# Changing a minibinder against a DUF6323 family protein from *Clostridioides mangenotii*

Target: MSSLSVVDIMNNGLNVALQNDLFQSNNESYEYGLLLSREDVEVIVEWRDTSLKHMGRIDFGIDITNQIVEFIYKSQYTNHEDYLEAVVDIQDLFYYFKNETLDMISDDDVIDLLSDMYEKFCGTIKNIQSEVEEYSKNFKFSLEG

Starting minibinder: LEEEKEAIKKIIKAYKDLSKEEFSDLVMNNPDLSDEVKKKLMKIYNKYRNDSKEEVIELFEELLKELESQ

Folding the sequences together gives this model.
Amino acid sequence: MSSLSVVDIMNNGLNVALQNDLFQSNNESYEYGLLLSREDVEVIVEWRDTSLKHMGRIDFGIDITNQIVEFIYKSQYTNHEDYLEAVVDIQDLFYYFKNETLDMISDDDVIDLLSDMYEKFCGTIKNIQSEVEEYSKNFKFSLEG
Amino acid sequence: LEEEKEAIKKIIKAYKDLSKEEFSDLVMNNPDLSDEVKKKLMKIYNKYRNDSKEEVIELFEELLKELESQ
Repeated sequence: MSSLSVVDIMNNGLNVALQNDLFQSNNESYEYGLLLSREDVEVIVEWRDTSLKHMGRIDFGIDITNQIVEFIYKSQYTNHEDYLEAVVDIQDLFYYFKNETLDMISDDDVIDLLSDMYEKFCGTIKNIQSEVEEYSKNFKFSLEG
Repeated sequence: LEEEKEAIKKIIKAYKDLSKEEFSDLVMNNPDLSDEVKKKLMKIYNKYRNDSKEEVIELFEELLKELESQ
């Protein structure tokens, strides 16, 4: 107790709550064959928190993460034994993409764009990253025009 | 077309020695492969990459035979 700050205690509580919320999504995800382990949930939430801090963003819900997990796991280009890396990478790209497009594109539209890119590039994260960069540069250019 | 068949043959020869990232780069950034062939190779790879490498190679060779019959 005395070795932890109040901020650390509050962050730990939020992360535990988000982990429980994500784990409860198993009530729906079993229908497409996914049962998230507690370990996978911890990794996903930890990297989500890292991405939010890095991008200077705040998000109190797990809905974006749930949508990312779903479209990645349902994809024919995802190996179900090692899907987690793709989830973490696309989750990071989501918040990056929101920042790079100045929050002018809705969350749902960014999810649709990333889902389309994931299928277009057959799950190849490097190519999706490059497409996000190109889209964002063109978006910013069109605003300056 | 003939360049595409040669690209697939090179991929099959290299397959066992490539990491996931190296394979994805070799296929997705290959100028000699059509989008349809890229999709077929990546579907086979991602679905079966944790299985026997010999099984994956056989599936790639079946794709090549289909293209050669066209």

All structures and binding outcomes here were predicted by computation, and none was measured.

## 1. Lys47Met + Arg49Lys

Lys47Met + Arg49Lys probably left the binder holding the target less tightly. In helix 3 of the starting design, Lys47 only grazed the target's Asn79, while Arg49 lay against that residue and formed a salt bridge with the target's Asp82. The candidate could not be placed reliably. Lysine keeps the charge but lacks arginine's broad guanidinium group, which may have mattered. The starting design remained the reference.

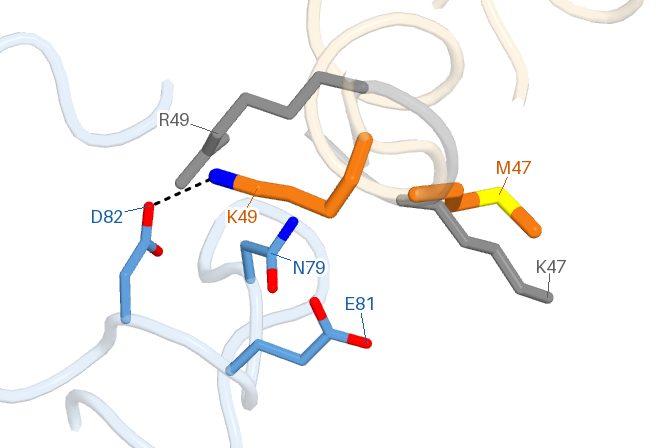
Arg49Lys and Lys47Met near the target's Asn79, Glu81 and Asp82, with old side chains in gray, new ones in orange and target residues in blue. Throughout, dashed lines are the polar contacts of just the one model drawn; some don't hold up in repeat predictions, and the text doesn't count them.

## 2. Ser24Glu + Leu26Ala

Ser24Glu + Leu26Ala was predicted to strengthen binding. In helix 2, Ser24 had hardly reached the target's Thr124, whereas the longer glutamate settled against it. Position 26 made no lasting contact as either residue. The binder's Glu21 also lost an unfavorable approach to the target's Glu85. Better packing and less repulsion could both have contributed, and the candidate became the reference with both changes.

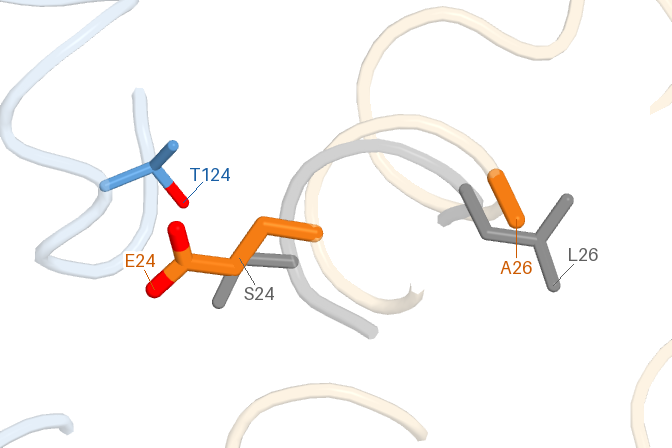
Ser24Glu and Leu26Ala, shown with the target's Thr124.

## 3. Glu24Val + Lys39Met

In the Glu24Val + Lys39Met variant, the modelled interaction was greatly weakened. Glu24 had rested on the target's Thr124, and Lys39, in helix 3, on the target's Cys122. No dependable arrangement of the complex emerged, so the new contacts were unknown. Valine is short and sits less comfortably in a helix, and methionine removes a charge, so either could have been responsible. Neither was kept.

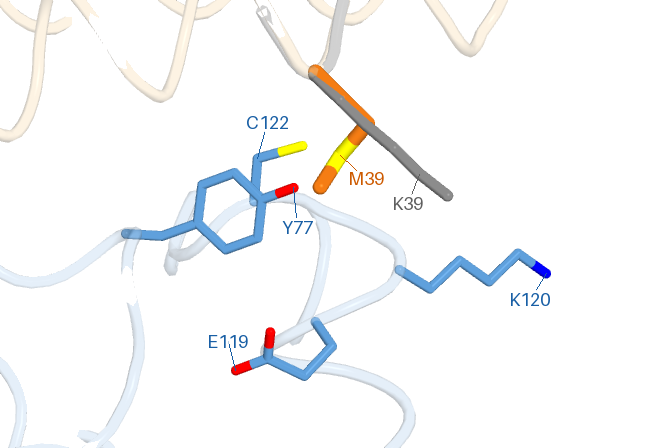
Lys39Met laid onto the reference's pose, near the target's Tyr77, Glu119, Lys120 and Cys122.

## 4. Lys43Leu + Arg49Lys

Lys43Leu + Arg49Lys probably made the binder's grip much looser. Lys43, in helix 3, had lain along the target's Gln76 and Tyr77 and hydrogen-bonded to Gln76, a bond that a leucine side chain cannot make. Arg49, the partner of the target's Asp82, was replaced too. As in candidate 1, the binding mode became uncertain, which cast suspicion on the shared Arg49Lys without isolating it. The reference stood.

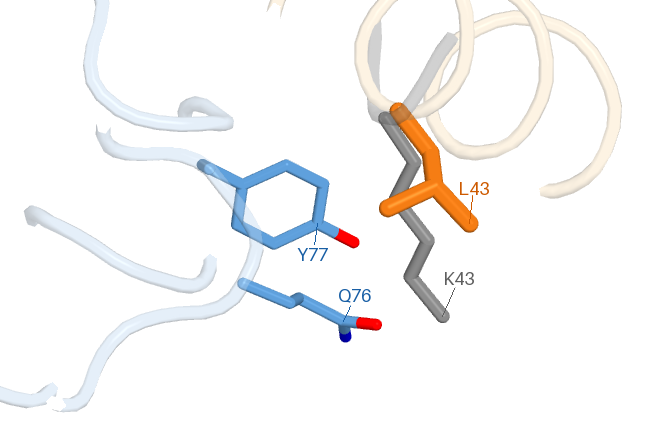
Lys43Leu beside the target's Gln76 and Tyr77.

## 5. Glu24Gln + Asn46Gln

Glu24Gln + Asn46Gln left predicted binding about the same. Gln24 covered the target's Thr124 as glutamate had, suggesting that length counted for more than charge there. In helix 3, Gln46 still touched the target's Tyr77 and kept its backbone hydrogen bond to Asn79, but its side chain bonded to the backbone of Cys122 instead of that of Tyr77.

Elsewhere, the binder's Lys20 paired with the target's Glu85 and its Lys47 made a backbone bond to Asn79, while its Met42 came off Tyr77. These shifts may have cancelled, and the reference was retained.

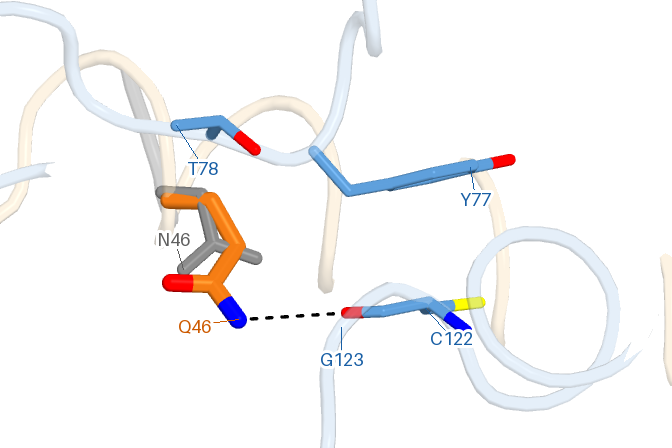
Asn46Gln among the target's Tyr77, Thr78, Cys122 and Gly123.

## 6. Asn46Ala + Tyr48His

In the Asn46Ala + Tyr48His variant, the predicted interaction was greatly strengthened. Alanine gave up asparagine's hydrogen bond to the backbone of the target's Tyr77, but nestled against both Tyr77 and Thr78 and kept its own backbone bond to Asn79. Position 48 stayed clear of the target, and the binder's Lys39 lost its packing on the target's Cys122.

A small, helix-favoring residue plausibly seated helix 3 better against this loop, although an indirect contribution from His48 could not be excluded. The candidate became the new reference.

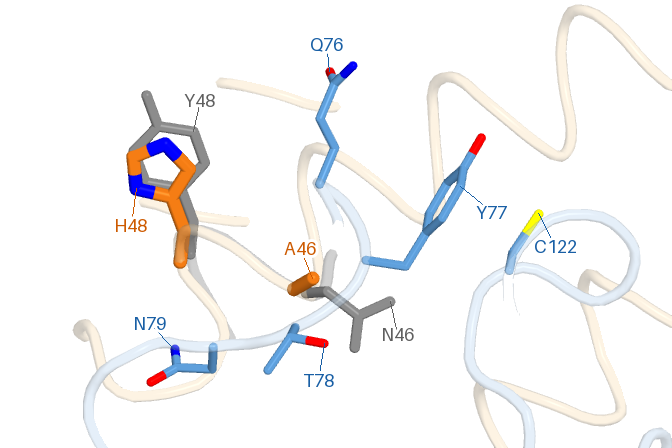
Asn46Ala and Tyr48His, with the target's Gln76, Tyr77, Thr78, Asn79 and Cys122.

## 7. Met42Gln + Asn50His

Met42Gln + Asn50His probably left the binder attached far less tightly. Met42, in helix 3, had bridged the target's Tyr77 and Cys122, and Asn50 had hydrogen-bonded to the target's Asn79 and Asp82. The candidate found no convincing position on the target. A polar amide would be expected to suit an aromatic ring and a cysteine less well than methionine does, though the histidine might also have fitted poorly. Both changes were dropped.

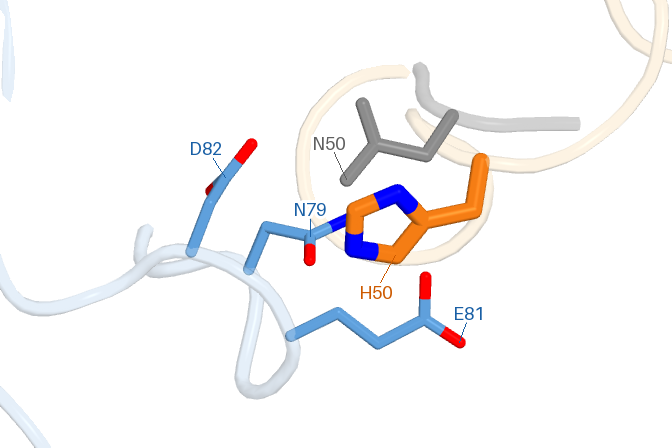
Asn50His superimposed on the reference's pose, by the target's Asn79, Glu81 and Asp82.

## 8. Lys47Gln + Arg49Leu

Lys47Gln + Arg49Leu sharply weakened computed binding. Position 47 remained peripheral, brushing the target's Gln76 instead of Asn79. Leu49 rested on the target's Asn79 but could not replace arginine's salt bridge to Asp82, and the binder's Lys39 returned to the target's Cys122 without rescuing the result. The lost ion pair was the likeliest cause, since leucine offers nothing to a carboxylate. The reference did not change.

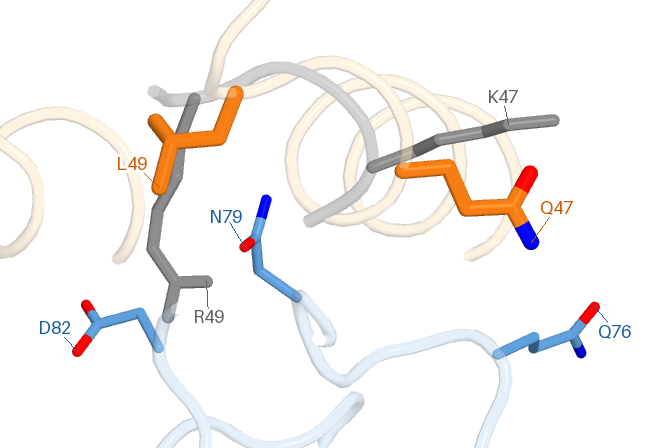
Arg49Leu and Lys47Gln near the target's Gln76, Asn79 and Asp82.

## 9. Lys43Gln + Ala46Val

In the Lys43Gln + Ala46Val variant, the modelled interaction was much weaker. Gln43 kept lysine's packing on the target's Gln76 and Tyr77 and added hydrogen bonds to them. Val46 kept alanine's contacts and extended onto the target's Asn79, while the binder's Lys39 regained Cys122.

However, the binder's Asn50 lost its bond to Asn79, and its Glu21 lost a salt bridge to the target's Lys126. The branched valine may have nudged the helix out of place, or the charge at 43 may have been missed. Neither change was carried forward.

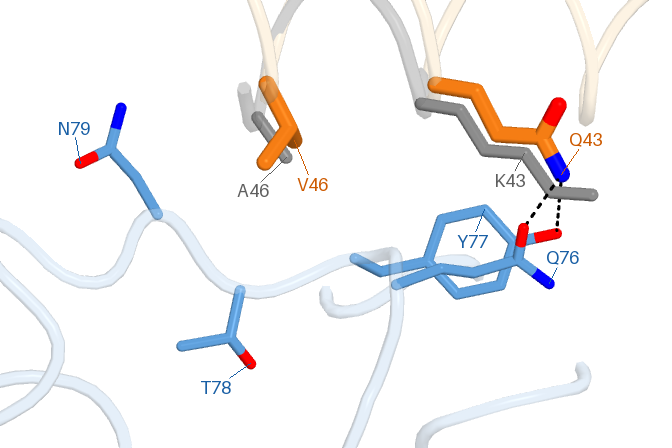
Ala46Val and Lys43Gln along the target's Gln76, Tyr77, Thr78 and Asn79.

## 10. Glu24Ser + Asn29Glu

Glu24Ser + Asn29Glu probably loosened the binder's hold. Back at serine, position 24 only skimmed the target's Thr124, while Glu29, in helix 2, preserved asparagine's hydrogen bond to the target's Asn127. Salt bridges appeared from the binder's Lys20 and Asp25 to the target's Glu85 and Lys126, respectively, but did not compensate. Lost packing at 24 would agree with candidate 2, though the new charge at 29 could also have contributed. The reference was kept.

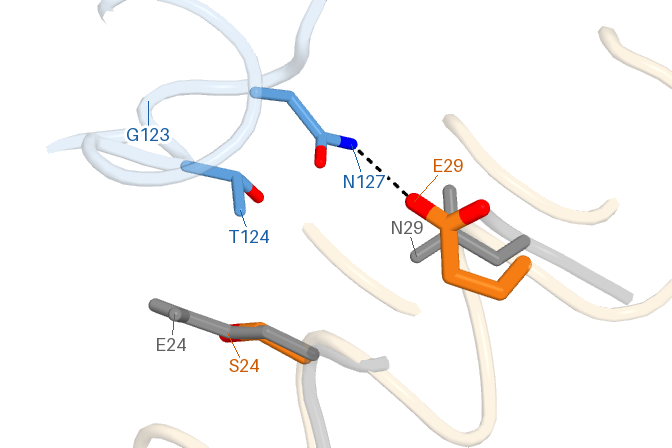
Asn29Glu and Glu24Ser, with the target's Gly123, Thr124 and Asn127.

## 11. Met28Tyr + Asn50Arg

Met28Tyr + Asn50Arg was predicted to weaken binding severely. Met28, in helix 2, had lain on the target's Phe121 and Cys122. Tyrosine kept those contacts, bonded to the backbone of the target's Lys120 and pressed on Asn127, which lost its hydrogen bond to the binder's Asn29. Arg50 exchanged asparagine's hydrogen bonds for packing on the target's Asn79 and Glu81 and a salt bridge to Asp82.

The rigid ring may have crowded its site, but these largely favorable-looking contacts did not explain so large a loss. The candidate was set aside.

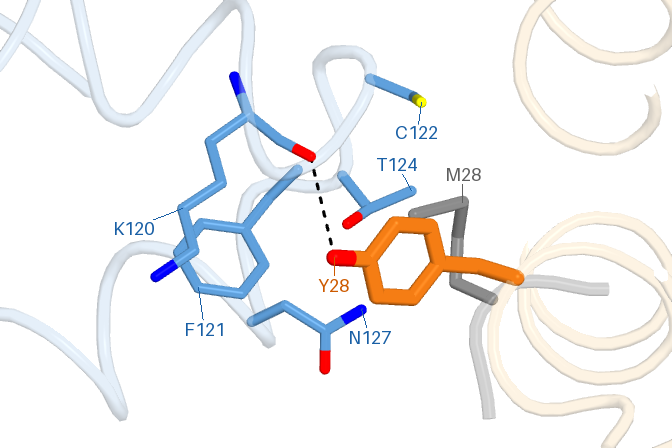
Met28Tyr among the target's Lys120, Phe121, Cys122, Thr124 and Asn127.

## 12. Glu21Gln + Lys43Arg

In the Glu21Gln + Lys43Arg variant, the predicted interaction was essentially preserved. In helix 2, Gln21 gave up glutamate's packing and salt bridge with the target's Lys126 and barely reached it. Arg43 kept lysine's packing on the target's Gln76 and Tyr77 and added hydrogen bonds to them. Either the effects offset each other or neither mattered much. Glutamine had made similar bonds in candidate 9, hinting that a positive side chain suited position 43. The reference stayed.

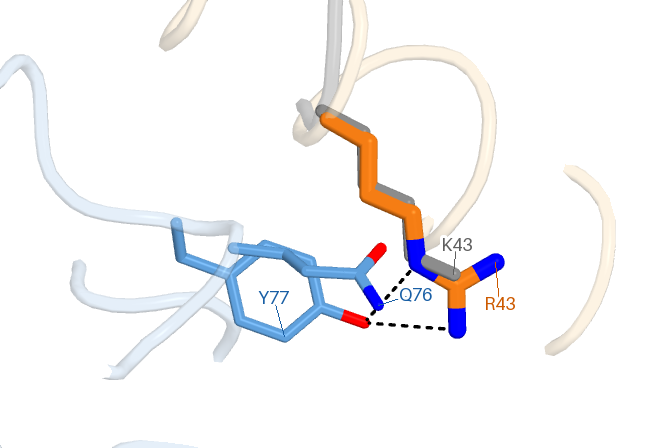
Lys43Arg against the target's Gln76 and Tyr77.

## 13. Lys39Gln + Arg49Glu

Lys39Gln + Arg49Glu probably left the binder with a far weaker hold. Lys39 had only brushed the target's Tyr77 and Cys122 in this reference, whereas Arg49 formed the salt bridge to the target's Asp82. No trustworthy bound structure emerged. Glutamate would set a negative charge beside Asp82 and near the target's Glu81, making repulsion the natural reading. Both changes were discarded.

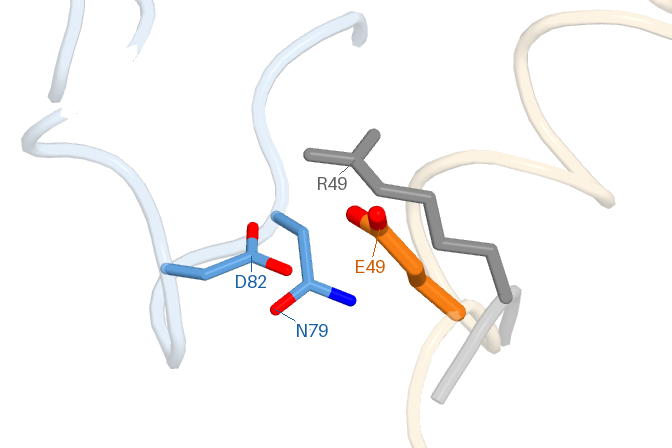
Arg49Glu overlaid on the reference's pose, next to the target's Asn79 and Asp82.

## 14. Glu2Ser + Asn50Met

Glu2Ser + Asn50Met strengthened predicted binding. Position 2, in helix 1, had no persistent target contact before or after. Met50 replaced asparagine's hydrogen bonds to the target's Asn79 and Asp82 with packing on Asn79, and the gain came despite the binder's Asp51 approaching the target's like-charged Glu81. Exposed hydrogen bonds compete with water, so a flexible nonpolar cover may have been worth more. Removing a negative charge at position 2 might also have helped against this acidic target. The candidate became the reference.

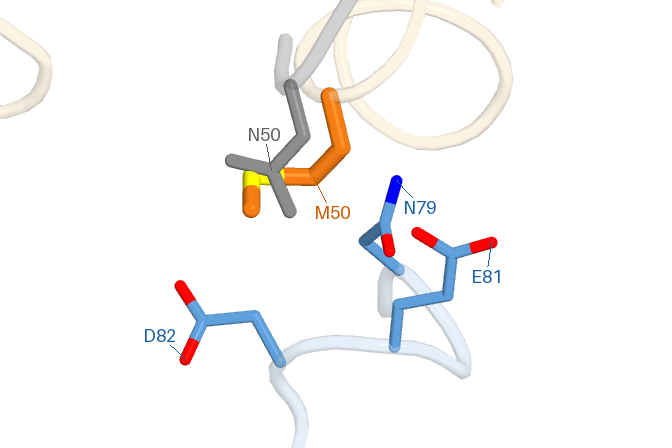
Asn50Met near the target's Asn79, Glu81 and Asp82.

## 15. Met28Thr + Met50Ala

In the Met28Thr + Met50Ala variant, the computed interaction was greatly weakened. Thr28 hydrogen-bonded to the target's Asn127 but gave up methionine's packing on Phe121 and Cys122, and Ala50 scarcely reached the target's Asn79. Shortening both methionines presumably uncovered surface at separate parts of the interface, though the loss could not be divided between them. The reference kept both methionines.

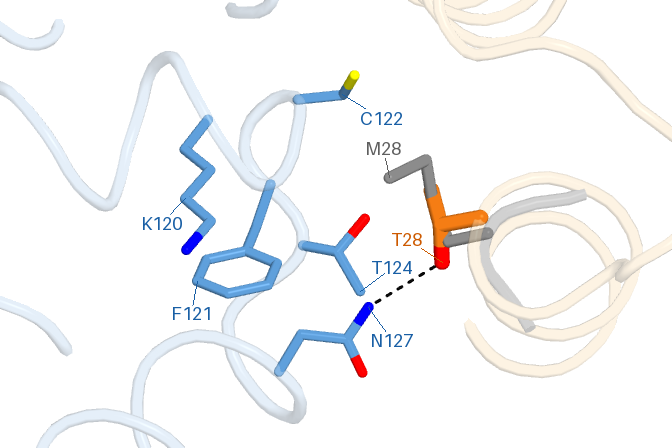
Met28Thr with the target's Lys120, Phe121, Cys122, Thr124 and Asn127.

## 16. Glu24Ser + Ser69Glu

Glu24Ser + Ser69Glu probably reduced the binder's affinity. Ser24 again fell short of proper packing on the target's Thr124, and position 69, in helix 4, stayed off the interface. The binder's Met28 picked up Thr124, its Met50 slipped off the target's Asn79, and its Asp51 moved away from the target's Glu81. Together with candidates 2 and 10, this supported a longer side chain at 24. Neither change was adopted.

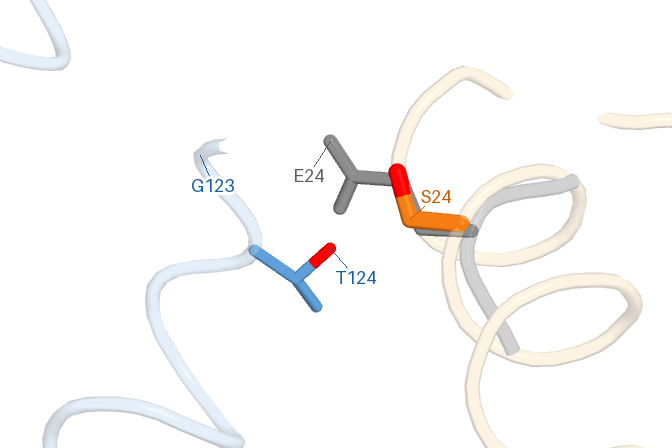
Glu24Ser beside the target's Gly123 and Thr124.

## 17. Asn29Glu + Ala46Leu

Asn29Glu + Ala46Leu was predicted to weaken binding drastically. Asn29 had bonded to the target's Asn127, and Ala46 had fitted against the target's Tyr77 and Thr78, but the candidate had no well-defined placement. Glu29 had kept its bond in candidate 10, so leucine was the stronger suspect. Since glutamine had been tolerated at 46, the trouble may have been branched nonpolar bulk rather than length. The reference held.

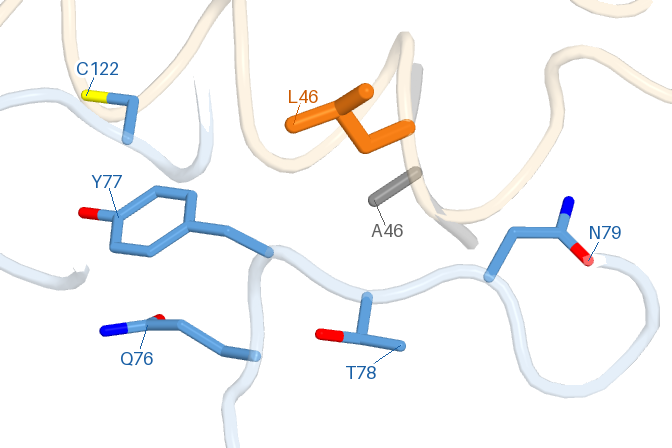
Ala46Leu among the target's Gln76, Tyr77, Thr78, Asn79 and Cys122.

## What the target wants from a binder

The best design was candidate 14, carrying Glu2Ser + Ser24Glu + Leu26Ala + Asn46Ala + Tyr48His + Asn50Met. It was predicted to bind far better than the starting design, with a confidently modelled interface.

Final minibinder: LSEEKEAIKKIIKAYKDLSKEEFEDAVMNNPDLSDEVKKKLMKIYAKHRMDSKEEVIELFEELLKELESQ

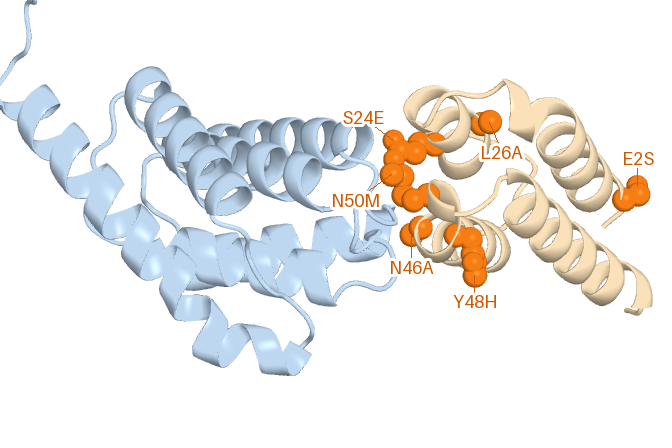
The whole final complex, with the target in pale blue, the binder in pale orange and side chains that differ from the start as orange spheres.

Because changes came in pairs, each preference was an inference. On binder helix 2, the predictions favored a long side chain at 24, glutamate or glutamine, over the target's Thr124. They also favored methionine at 28 on the target's Phe121 and Cys122, and asparagine at 29 bonding to its Asn127.

On helix 3, they favored methionine at 42 between the target's Tyr77 and Cys122, lysine or arginine at 43 along Gln76 and Tyr77, and alanine at 46 against Tyr77 and Thr78. Arginine at 49 supplied the salt bridge to the target's Asp82, and methionine at 50 covered Asn79.

The predictions argued against replacing Arg49, even with lysine, and against valine or leucine at 46, serine or valine at 24, uncharged residues at 43, and tyrosine or threonine at 28. Extra hydrogen bonds and salt bridges did not reliably help. What the models favored was well-fitted packing along the target's two loops, with the arginine anchor intact.